# Edits to a minibinder against 3-deoxy-D-manno-octulosonate 8-phosphate phosphatase

Target, a bacterial 3-deoxy-D-manno-octulosonate 8-phosphate phosphatase: MTIKLFLTDVDGVLTDAGMYYTESGDEFKKFNTHDGMGIRLLMQRGVKTGFITSESTRIVERRAAKLKIDYLYQGTWKKLDAAREICAKENISLAETAYIGDDVNCLELLSHVGLAACPANALPKIMAIPNIIHLEKRGGEGAVREFAELIMERYLA

Starting minibinder, 67 residues: QSFEPVEAAEDEDDAVVVMLRRADAPEDDDGDAGLYAFLVDPRTGEVLSRSGPLDPAIQAVIRRIVQ

Predicted starting complex, target first:
């Protein structure tokens, strides 16, 4: 199996899922530089990349732009539909798609991709998905880097 | 390969990127107004990418988020 598309959730995967604000409503997210490099290494190998998230924030928009992510879908609960749209645009199948997610809104997409993974902080229902890869790292602590390295080692022809 | 030393040096800095959107940031601005990125030492909460005083409320959240 060869992976041609890498999709990731944001909160609880690229971040620790924490909600960080000042009293005046300033918003913060913490990202791991190792994850950013892991994504870039996949892109250098010709893998298309995407963020899919139910939130909509300028923080995620800017992070995706800095990393030059090919696809950004914000504000969607229909993550499988978003993945199918990307697949159609790229002429790639879900069987050639890797996805990492941690929570129940990721469950449908995790159940349809060719290579599914969850970080160490994933909900038990997500961890129970048949054949899902249980990563050792937590979200925001290198889980995306860990998955990217596994893909490069075992799933790029 | 040669690009690994650059990325390894970045990884070995053991820093994190904390991104901030100010509450008064424009909603539909395609620029960076009200958006900030801080390179932060996760052990101390020190912001490495700037010098000088930072709003105490922002600094407090940065320290909390990296713990």
């Amino acid at each position: 199996m060869t992976i041609k598309l890498f999709l990731t959730d944001v909160d609880g995967v690229l971040t620790d899922a924490g909600m960080y604000y000042t009293e005046s409503g300033d918003e913060f997210k913490k990202f791991n530089t190792h994850d950013g490099m892991g994504i870039r290494l996949l892109m250098q190998r010709g893998v298309k990349t995407g963020f899919i998230t139910s939130e909509s924030t300028r923080i995620v928009e800017r992070r995706a732009a800095k990393l030059k992510i090919d696809y950004l879908y914000q504000g969607t609960w229909k993550k499988l539909d978003a993945a199918r749209e990307i697949c159609a645009k790229e002429n790639i199948s879900l069987a050639e798609t890797a996805y990492i997610g941690d929570d129940v809104n990721c469950l449908e997409l995790l159940s349809h991709v060719g290579l599914a993974a969850c970080p160490a902080n994933a909900l038990p229902k997500i961890m129970a998905i048949p054949n899902i890869i249980h990563l050792e790292k937590r979200g925001g602590e290198g889980a995306v880097r860990e998955f990217a390295e596994l893909i490069m080692e075992r799933y790029l022809a | 390969q040669s690009f690994e030393p650059v990325e390894a040096a970045e990884d070995e800095d053991d820093a994190v990127v904390v991104m901030l959107r100010r509450a008064d940031a424009p909603e539909d601005d395609d620029g960076d107004a009200g958006l900030y990125a801080f390179l932060v030492d996760p052990r101390t909460g020190e912001v490495l990418s700037r010098s000088g005083p930072l709003d105490p409320a922002i600094q407090a959240v940065i320290r909390r988020i990296v713990q």

The site centred on the target strand running from E27 to F31. The binder's first strand paired with it, V17, M19 and R21 making backbone hydrogen bonds to target F31, K29 and E27, respectively. On one side, binder I58, V61 and I65 in the second helix covered a patch around target Y20, T22 and F28. On the other, a binder loop and the second strand met a basic target helix bearing R58, R62, R63 and K66.

All structures and effects described here were computed, and none was measured experimentally. Each mutant was made from and compared with the parent sequence, meaning the best design at that point.

## I65Y

I65Y was expected to reduce affinity and was not kept. In the binder's second helix, I65 lay against target Y20, K29 and K30. Tyrosine preserved these contacts, reached target F28 and hydrogen-bonded to its backbone. The added contacts did not explain the decline, though a larger, more polar side chain may have been harder to accommodate.

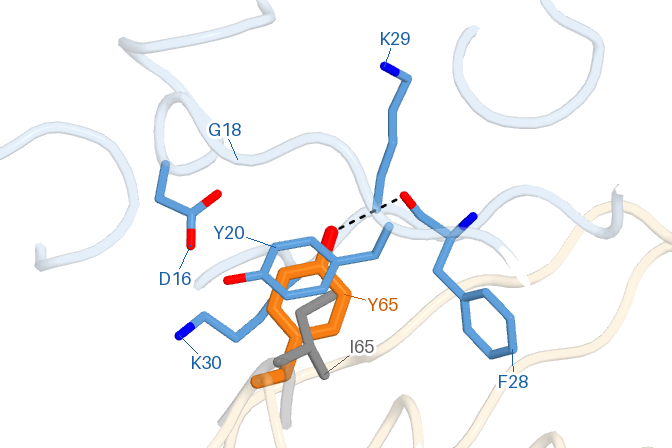
I65Y, with the old side chain in gray, the new one in orange, and target residues including Y20, F28, K29 and K30 in blue. These views use one predicted model apiece and draw its polar contacts as dashes; the text goes by what most predictions agree on, which may be fewer bonds.

## A15Q

The A15Q mutant was also expected to have lower affinity, so alanine stayed. Binder A15, in the loop before the first strand, only grazed target T33, whereas glutamine formed backbone hydrogen bonds with it. Elsewhere, binder I62 gained contact with target F28, but binder V61 left target T22 and binder I65 lost its hydrogen bond to target K30. These shifts in the second helix may have outweighed the local gain.

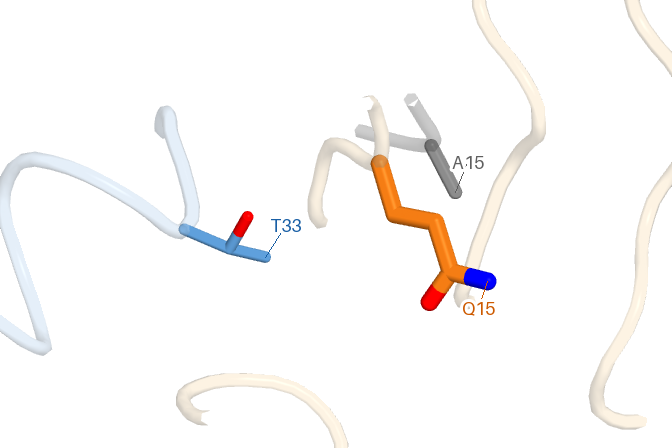
A15Q beside target T33.

## A57D

A57D was expected to enhance affinity, and this mutant became the parent sequence. Alanine in the binder's second helix had scarcely reached target T22, while the longer aspartate rested against it. The new carboxylate also lay near target D26, a normally unfavorable pairing of like charges. The closer fit against T22 presumably more than covered that cost.

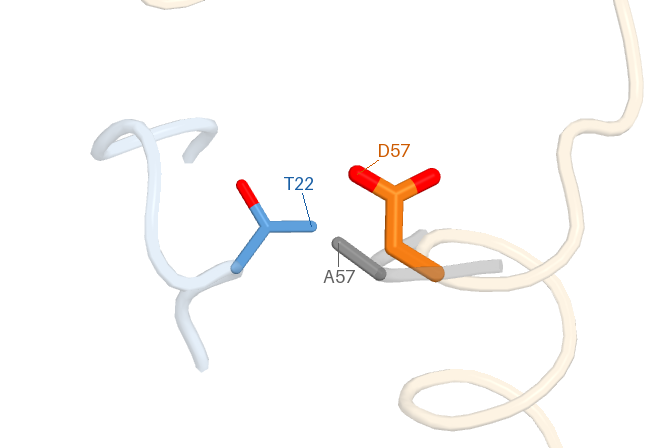
A57D beside target T22.

## E7F

A large reduction in affinity was expected from E7F, which was discarded. Binder E7, in the first helix, had rested against target K66. With phenylalanine, no reliable bound structure was obtained, so contacts could not be compared. An acidic group had been removed from beside a basic surface, but the cause of the decline remained uncertain.

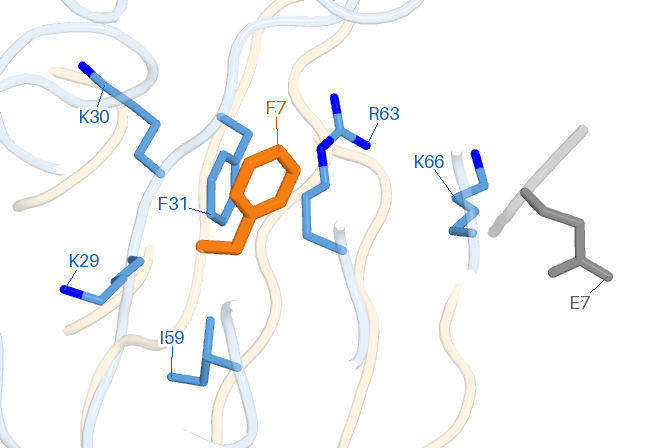
E7F, with the mutant laid onto the parent's pose, near target F31, I59, R63 and K66.

## L35V/I58F

L35V/I58F was expected to leave affinity about the same and was not adopted. In the binder's second strand, valine kept leucine's contact with target R58 and added target R62. In the second helix, phenylalanine kept isoleucine's contact with target F28 and extended to target D26. These gains may have been offset by lost salt bridges from binder E10 to target K66 and from binder R22 to target D26. Binder L20 also lost contact with D26.

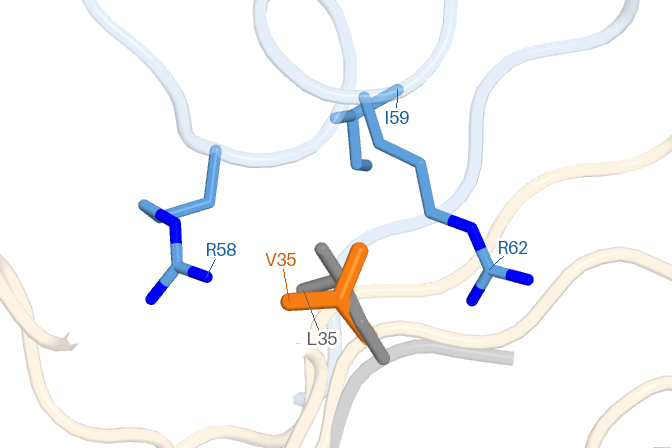
L35V with target R58, I59 and R62.

## D13S/D29A

Together, D13S/D29A was expected to enhance affinity, and both loop edits joined A57D in the parent sequence. Binder D13 had only brushed target H34, while S13 made a backbone hydrogen bond to target T33. Binder D29 had no stable partner, and A29 lightly touched target R58. Binder F3, D11 and A33 also gained, respectively, a contact with target R62, a salt bridge with K66 and a backbone hydrogen bond to R58. Removing two largely unengaged carboxylates may have let the loops settle, but neither edit was tested alone.

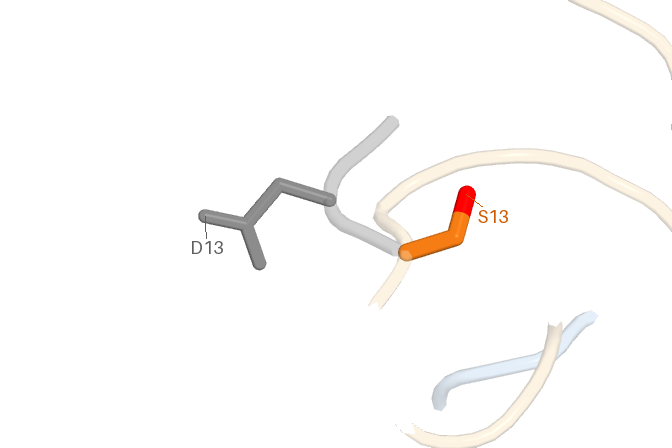
D13S, with the old binder laid onto the new pose and no target residue near enough to draw.

## D11N/V16I

No appreciable change in affinity was expected for D11N/V16I, and the parent sequence was retained. In the binder's first helix, asparagine replaced the D11 salt bridge to target K66 with a hydrogen bond. In the first strand, isoleucine lay against target K30 as valine had, although binder I65 lost its backbone hydrogen bond to that lysine. Both edited residues kept their partners, consistent with the neutral result.

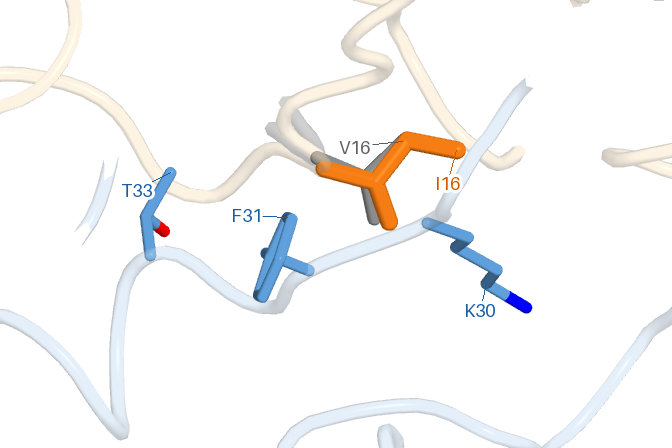
V16I with target K30, F31 and T33.

## E7N/M19L

The expected affinity of E7N/M19L was close to that of the parent sequence, so neither edit was carried forward. Binder N7 hydrogen-bonded to target R62 in place of glutamate's salt bridge and stayed against target K66, which binder E10 now also contacted. Binder L19 reproduced methionine's strand pairing and its contacts with target F31, I59, R62 and R63. This hydrophobic site appeared to accept either side chain.

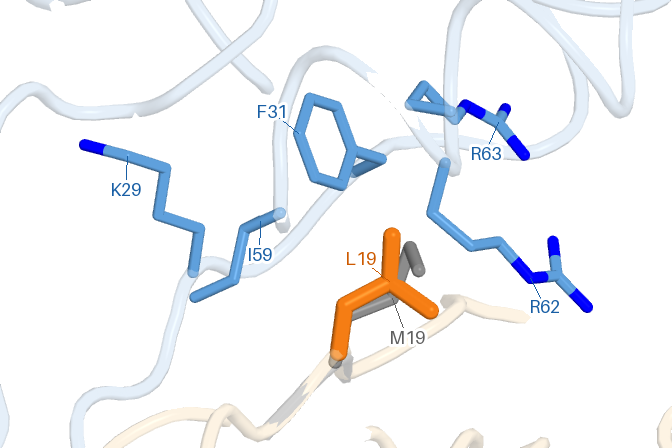
M19L among target K29, F31, I59, R62 and R63.

## A23K/L35W

A23K/L35W was expected to reduce affinity sharply and was rejected. Lysine in the binder loop simply kept alanine's contacts with target G25 and D26. Tryptophan in the second strand added target I59 to leucine's contacts with R58 and R62, while binder M19 lost contact with I59. Despite some new contacts elsewhere, the salt bridges from binder E7 and D11 to target R62 and K66 disappeared. The bulky indole may have crowded this side of the interface, although its effect was not isolated.

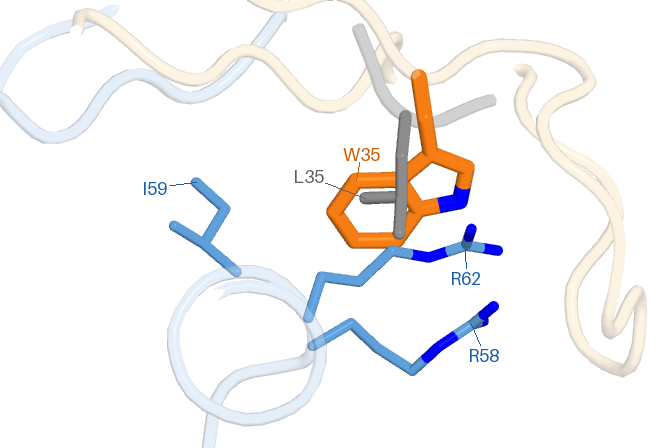
L35W with target R58, I59 and R62.

## V18I/R21L

Affinity was expected to fall steeply with V18I/R21L, and the pair was dropped. Both positions lay in the binder's pairing strand. V18 had contacted target F28 and K30, while R21 had touched target I59 and held target E27 through both its backbone and a salt bridge. Leucine could not supply that charge pair, and isoleucine added bulk. The mutant could not be placed confidently on the target, so either explanation was tentative.

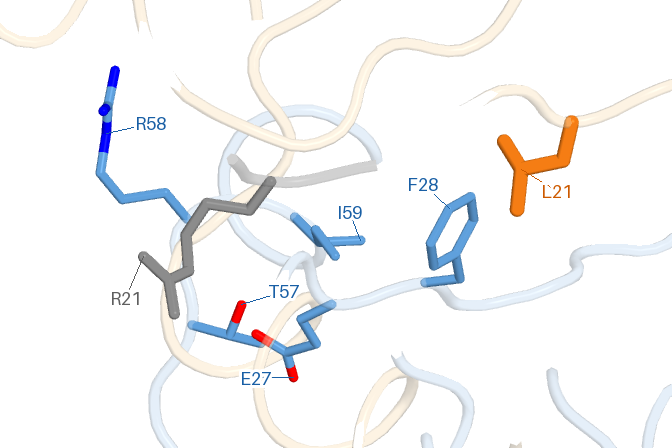
R21L, with the mutant laid onto the parent's pose, near target E27, F28, R58 and I59.

## D30S/I62L

D30S/I62L was expected to have little effect on affinity and was not retained. Binder loop position 30 made only glancing contact with target R58 as either aspartate or serine. In the second helix, leucine sat more fully against target F28 than isoleucine had. That ring already contacted several binder side chains, so further coverage may have offered little.

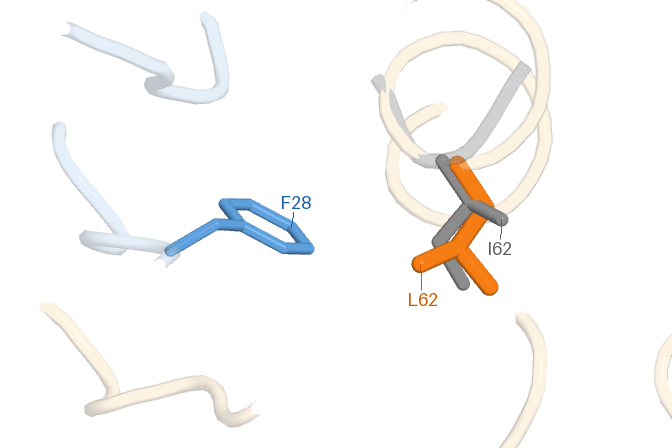
I62L beside target F28.

## D14Y/A25L

The D14Y/A25L pair was expected to reduce affinity greatly, leaving the parent sequence in place. Binder D14 had hydrogen-bonded to target H34, and binder A25 had just reached target R58. The edits put larger, more hydrophobic residues into the loops at either end of the pairing strand. Loss of the hydrogen bond or altered loop shape could have contributed, but no dependable complex was available to distinguish them.

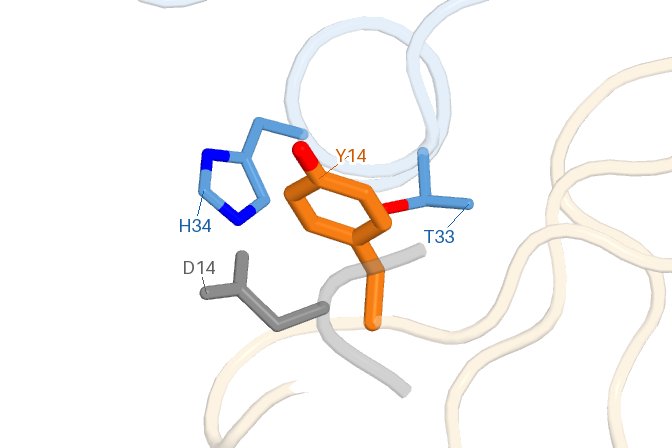
D14Y, with the mutant laid onto the parent's pose, near target T33 and H34.

## I58W/V66Y

For I58W/V66Y, a marked reduction in affinity was expected, and neither edit was kept. In the binder's second helix, W58 maintained isoleucine's contact with target F28 and hydrogen-bonded to target D26. Y66 leaned against target K30, which valine had hardly reached. However, binder R22 lost its salt bridge to target D26, and binder D57 lost its proximity to target T22 and D26. The two large rings may have displaced the helix, undoing the contact gained with A57D.

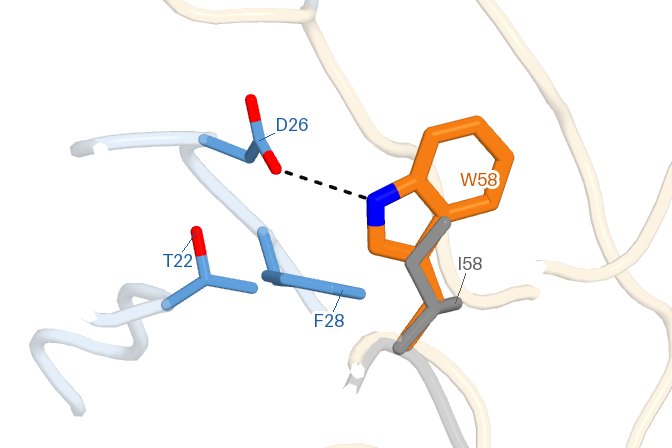
I58W with target T22, D26 and F28.

## V17T/D30E

V17T/D30E left the expected affinity essentially unchanged and was set aside. Threonine, which shares valine's branched shape and preference for strands, preserved the binder's backbone pairing with target F31. Binder E30 remained as marginal to target R58 as aspartate had been. The hydrogen bond from binder D14 to target H34 was lost without evident cost, suggesting that its loss alone would not account for the D14Y/A25L result.

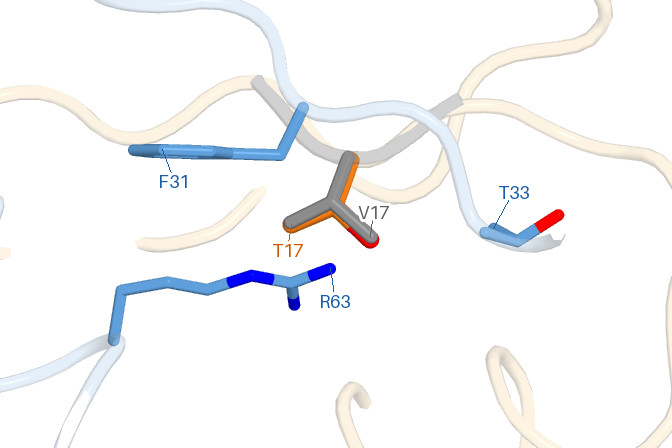
V17T with target F31, T33 and R63.

## E7L/M19L

E7L/M19L was expected to reduce affinity severely and was discarded. No trustworthy binding arrangement emerged. In the parent sequence, binder E7 had formed a salt bridge with target R62 and touched K66, while binder M19 had nestled against target F31 and I59. Because M19L had been tolerated alongside E7N, leucine at position 7 was the likelier cause. Unlike glutamate or asparagine, its side chain could not hydrogen-bond to the arginine, though the mechanism was unresolved.

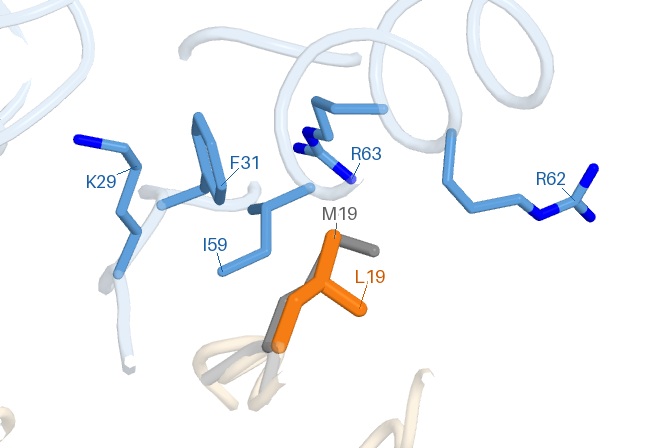
M19L, with the mutant laid onto the parent's pose, among target K29, F31, I59, R62 and R63.

## E7P/L39V

Reduced affinity was expected for E7P/L39V, which was not adopted. Proline in the binder's first helix gave up glutamate's contacts with target R62 and K66. Valine in the second strand lost leucine's faint contact with target T33. The salt bridge from binder D11 to target K66 and the hydrogen bond from binder A33 to target R58 also disappeared. Proline lacks a backbone amide hydrogen and may have distorted the helix, but the two edits were not separated.

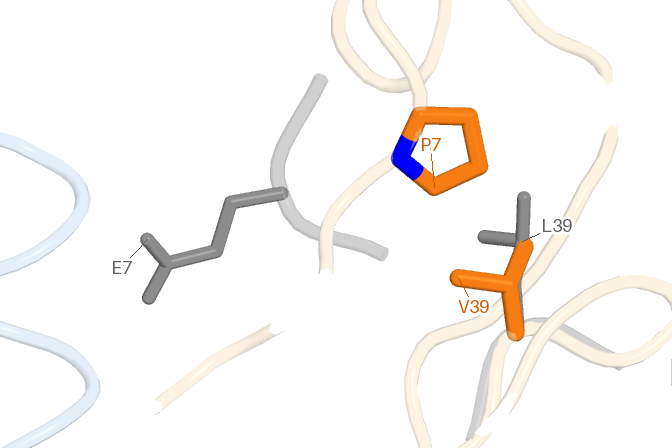
E7P/L39V, with the old binder laid onto the new pose and no target residue near enough to draw.

## L20V

L20V was expected neither to enhance nor to reduce affinity appreciably, and leucine was retained. In the binder's first strand, L20 had spanned target D26 and F28. The shorter valine reached only F28, and binder V18 lost its own contact with that ring. The patch apparently tolerated a modest loss of aliphatic bulk.

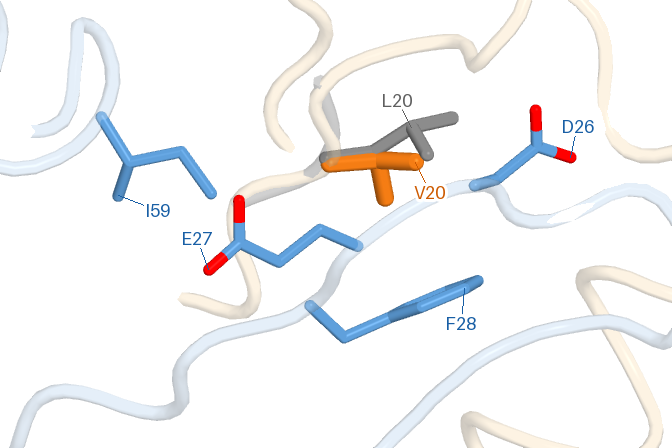
L20V with target D26, E27, F28 and I59.

## E7F/D55T

E7F/D55T was expected to enhance affinity, and both edits were carried forward. Binder F7 exchanged glutamate's salt bridge for close contact with target R62 and remained against K66. An aromatic ring can lie along such long basic side chains and interact with their positive charges. Binder loop position 55 had no persistent target contact as aspartate or threonine. E7F alone had been strongly unfavorable before D13S/D29A was introduced, so the reversal could have depended on D55T, on those earlier loop edits, or on both.

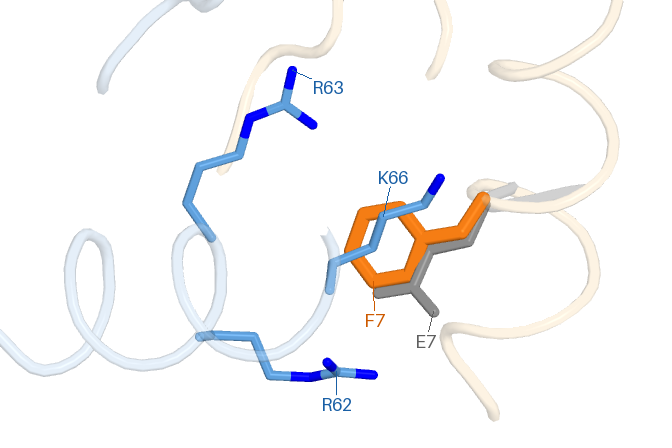
E7F with target R62, R63 and K66.

## E7F/D13S/D29A/D55T/A57D

The best design overall combined these edits: QSFEPVFAAEDESDAVVVMLRRADAPEDADGDAGLYAFLVDPRTGEVLSRSGPLTPDIQAVIRRIVQ

Its predicted affinity was far higher than that of the starting design, and its interface was modelled with confidence.

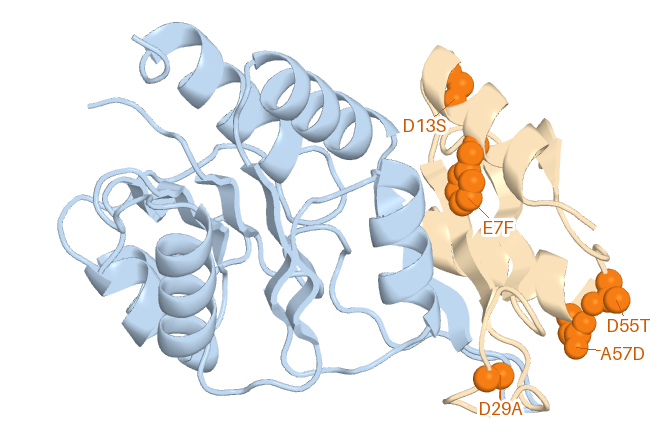
The whole final complex, with the target in pale blue, the binder in pale orange and side chains differing from the start as orange spheres.

The predictions favored a binder that paired with the target strand through the backbone at positions 17, 19 and 21. Methionine or leucine suited position 19, beside target F31 and I59, and arginine at 21 complemented target E27. Medium-sized aliphatic residues at binder positions 18, 20, 58, 61 and 65 covered the region around target F28, and aspartate at 57 added contact with target T22.

Along the target's basic helix, the favored design placed binder E10, D11 and D32 in salt bridges and offered loop backbone groups to target R58. Serine at binder position 13 and alanine at 29 were preferred, as a pair, to aspartates. Position 7 accepted glutamate or asparagine, and phenylalanine only in the company of the other retained edits.

The predictions disfavored tyrosine at binder position 65, glutamine at 15, and the double mutants carrying leucine or proline at 7, tryptophan at 35 or 58, bulky loop residues at 14 and 25, or V18I/R21L. Larger side chains often gained local contacts while others were lost elsewhere, so an added contact alone was a poor guide to predicted affinity.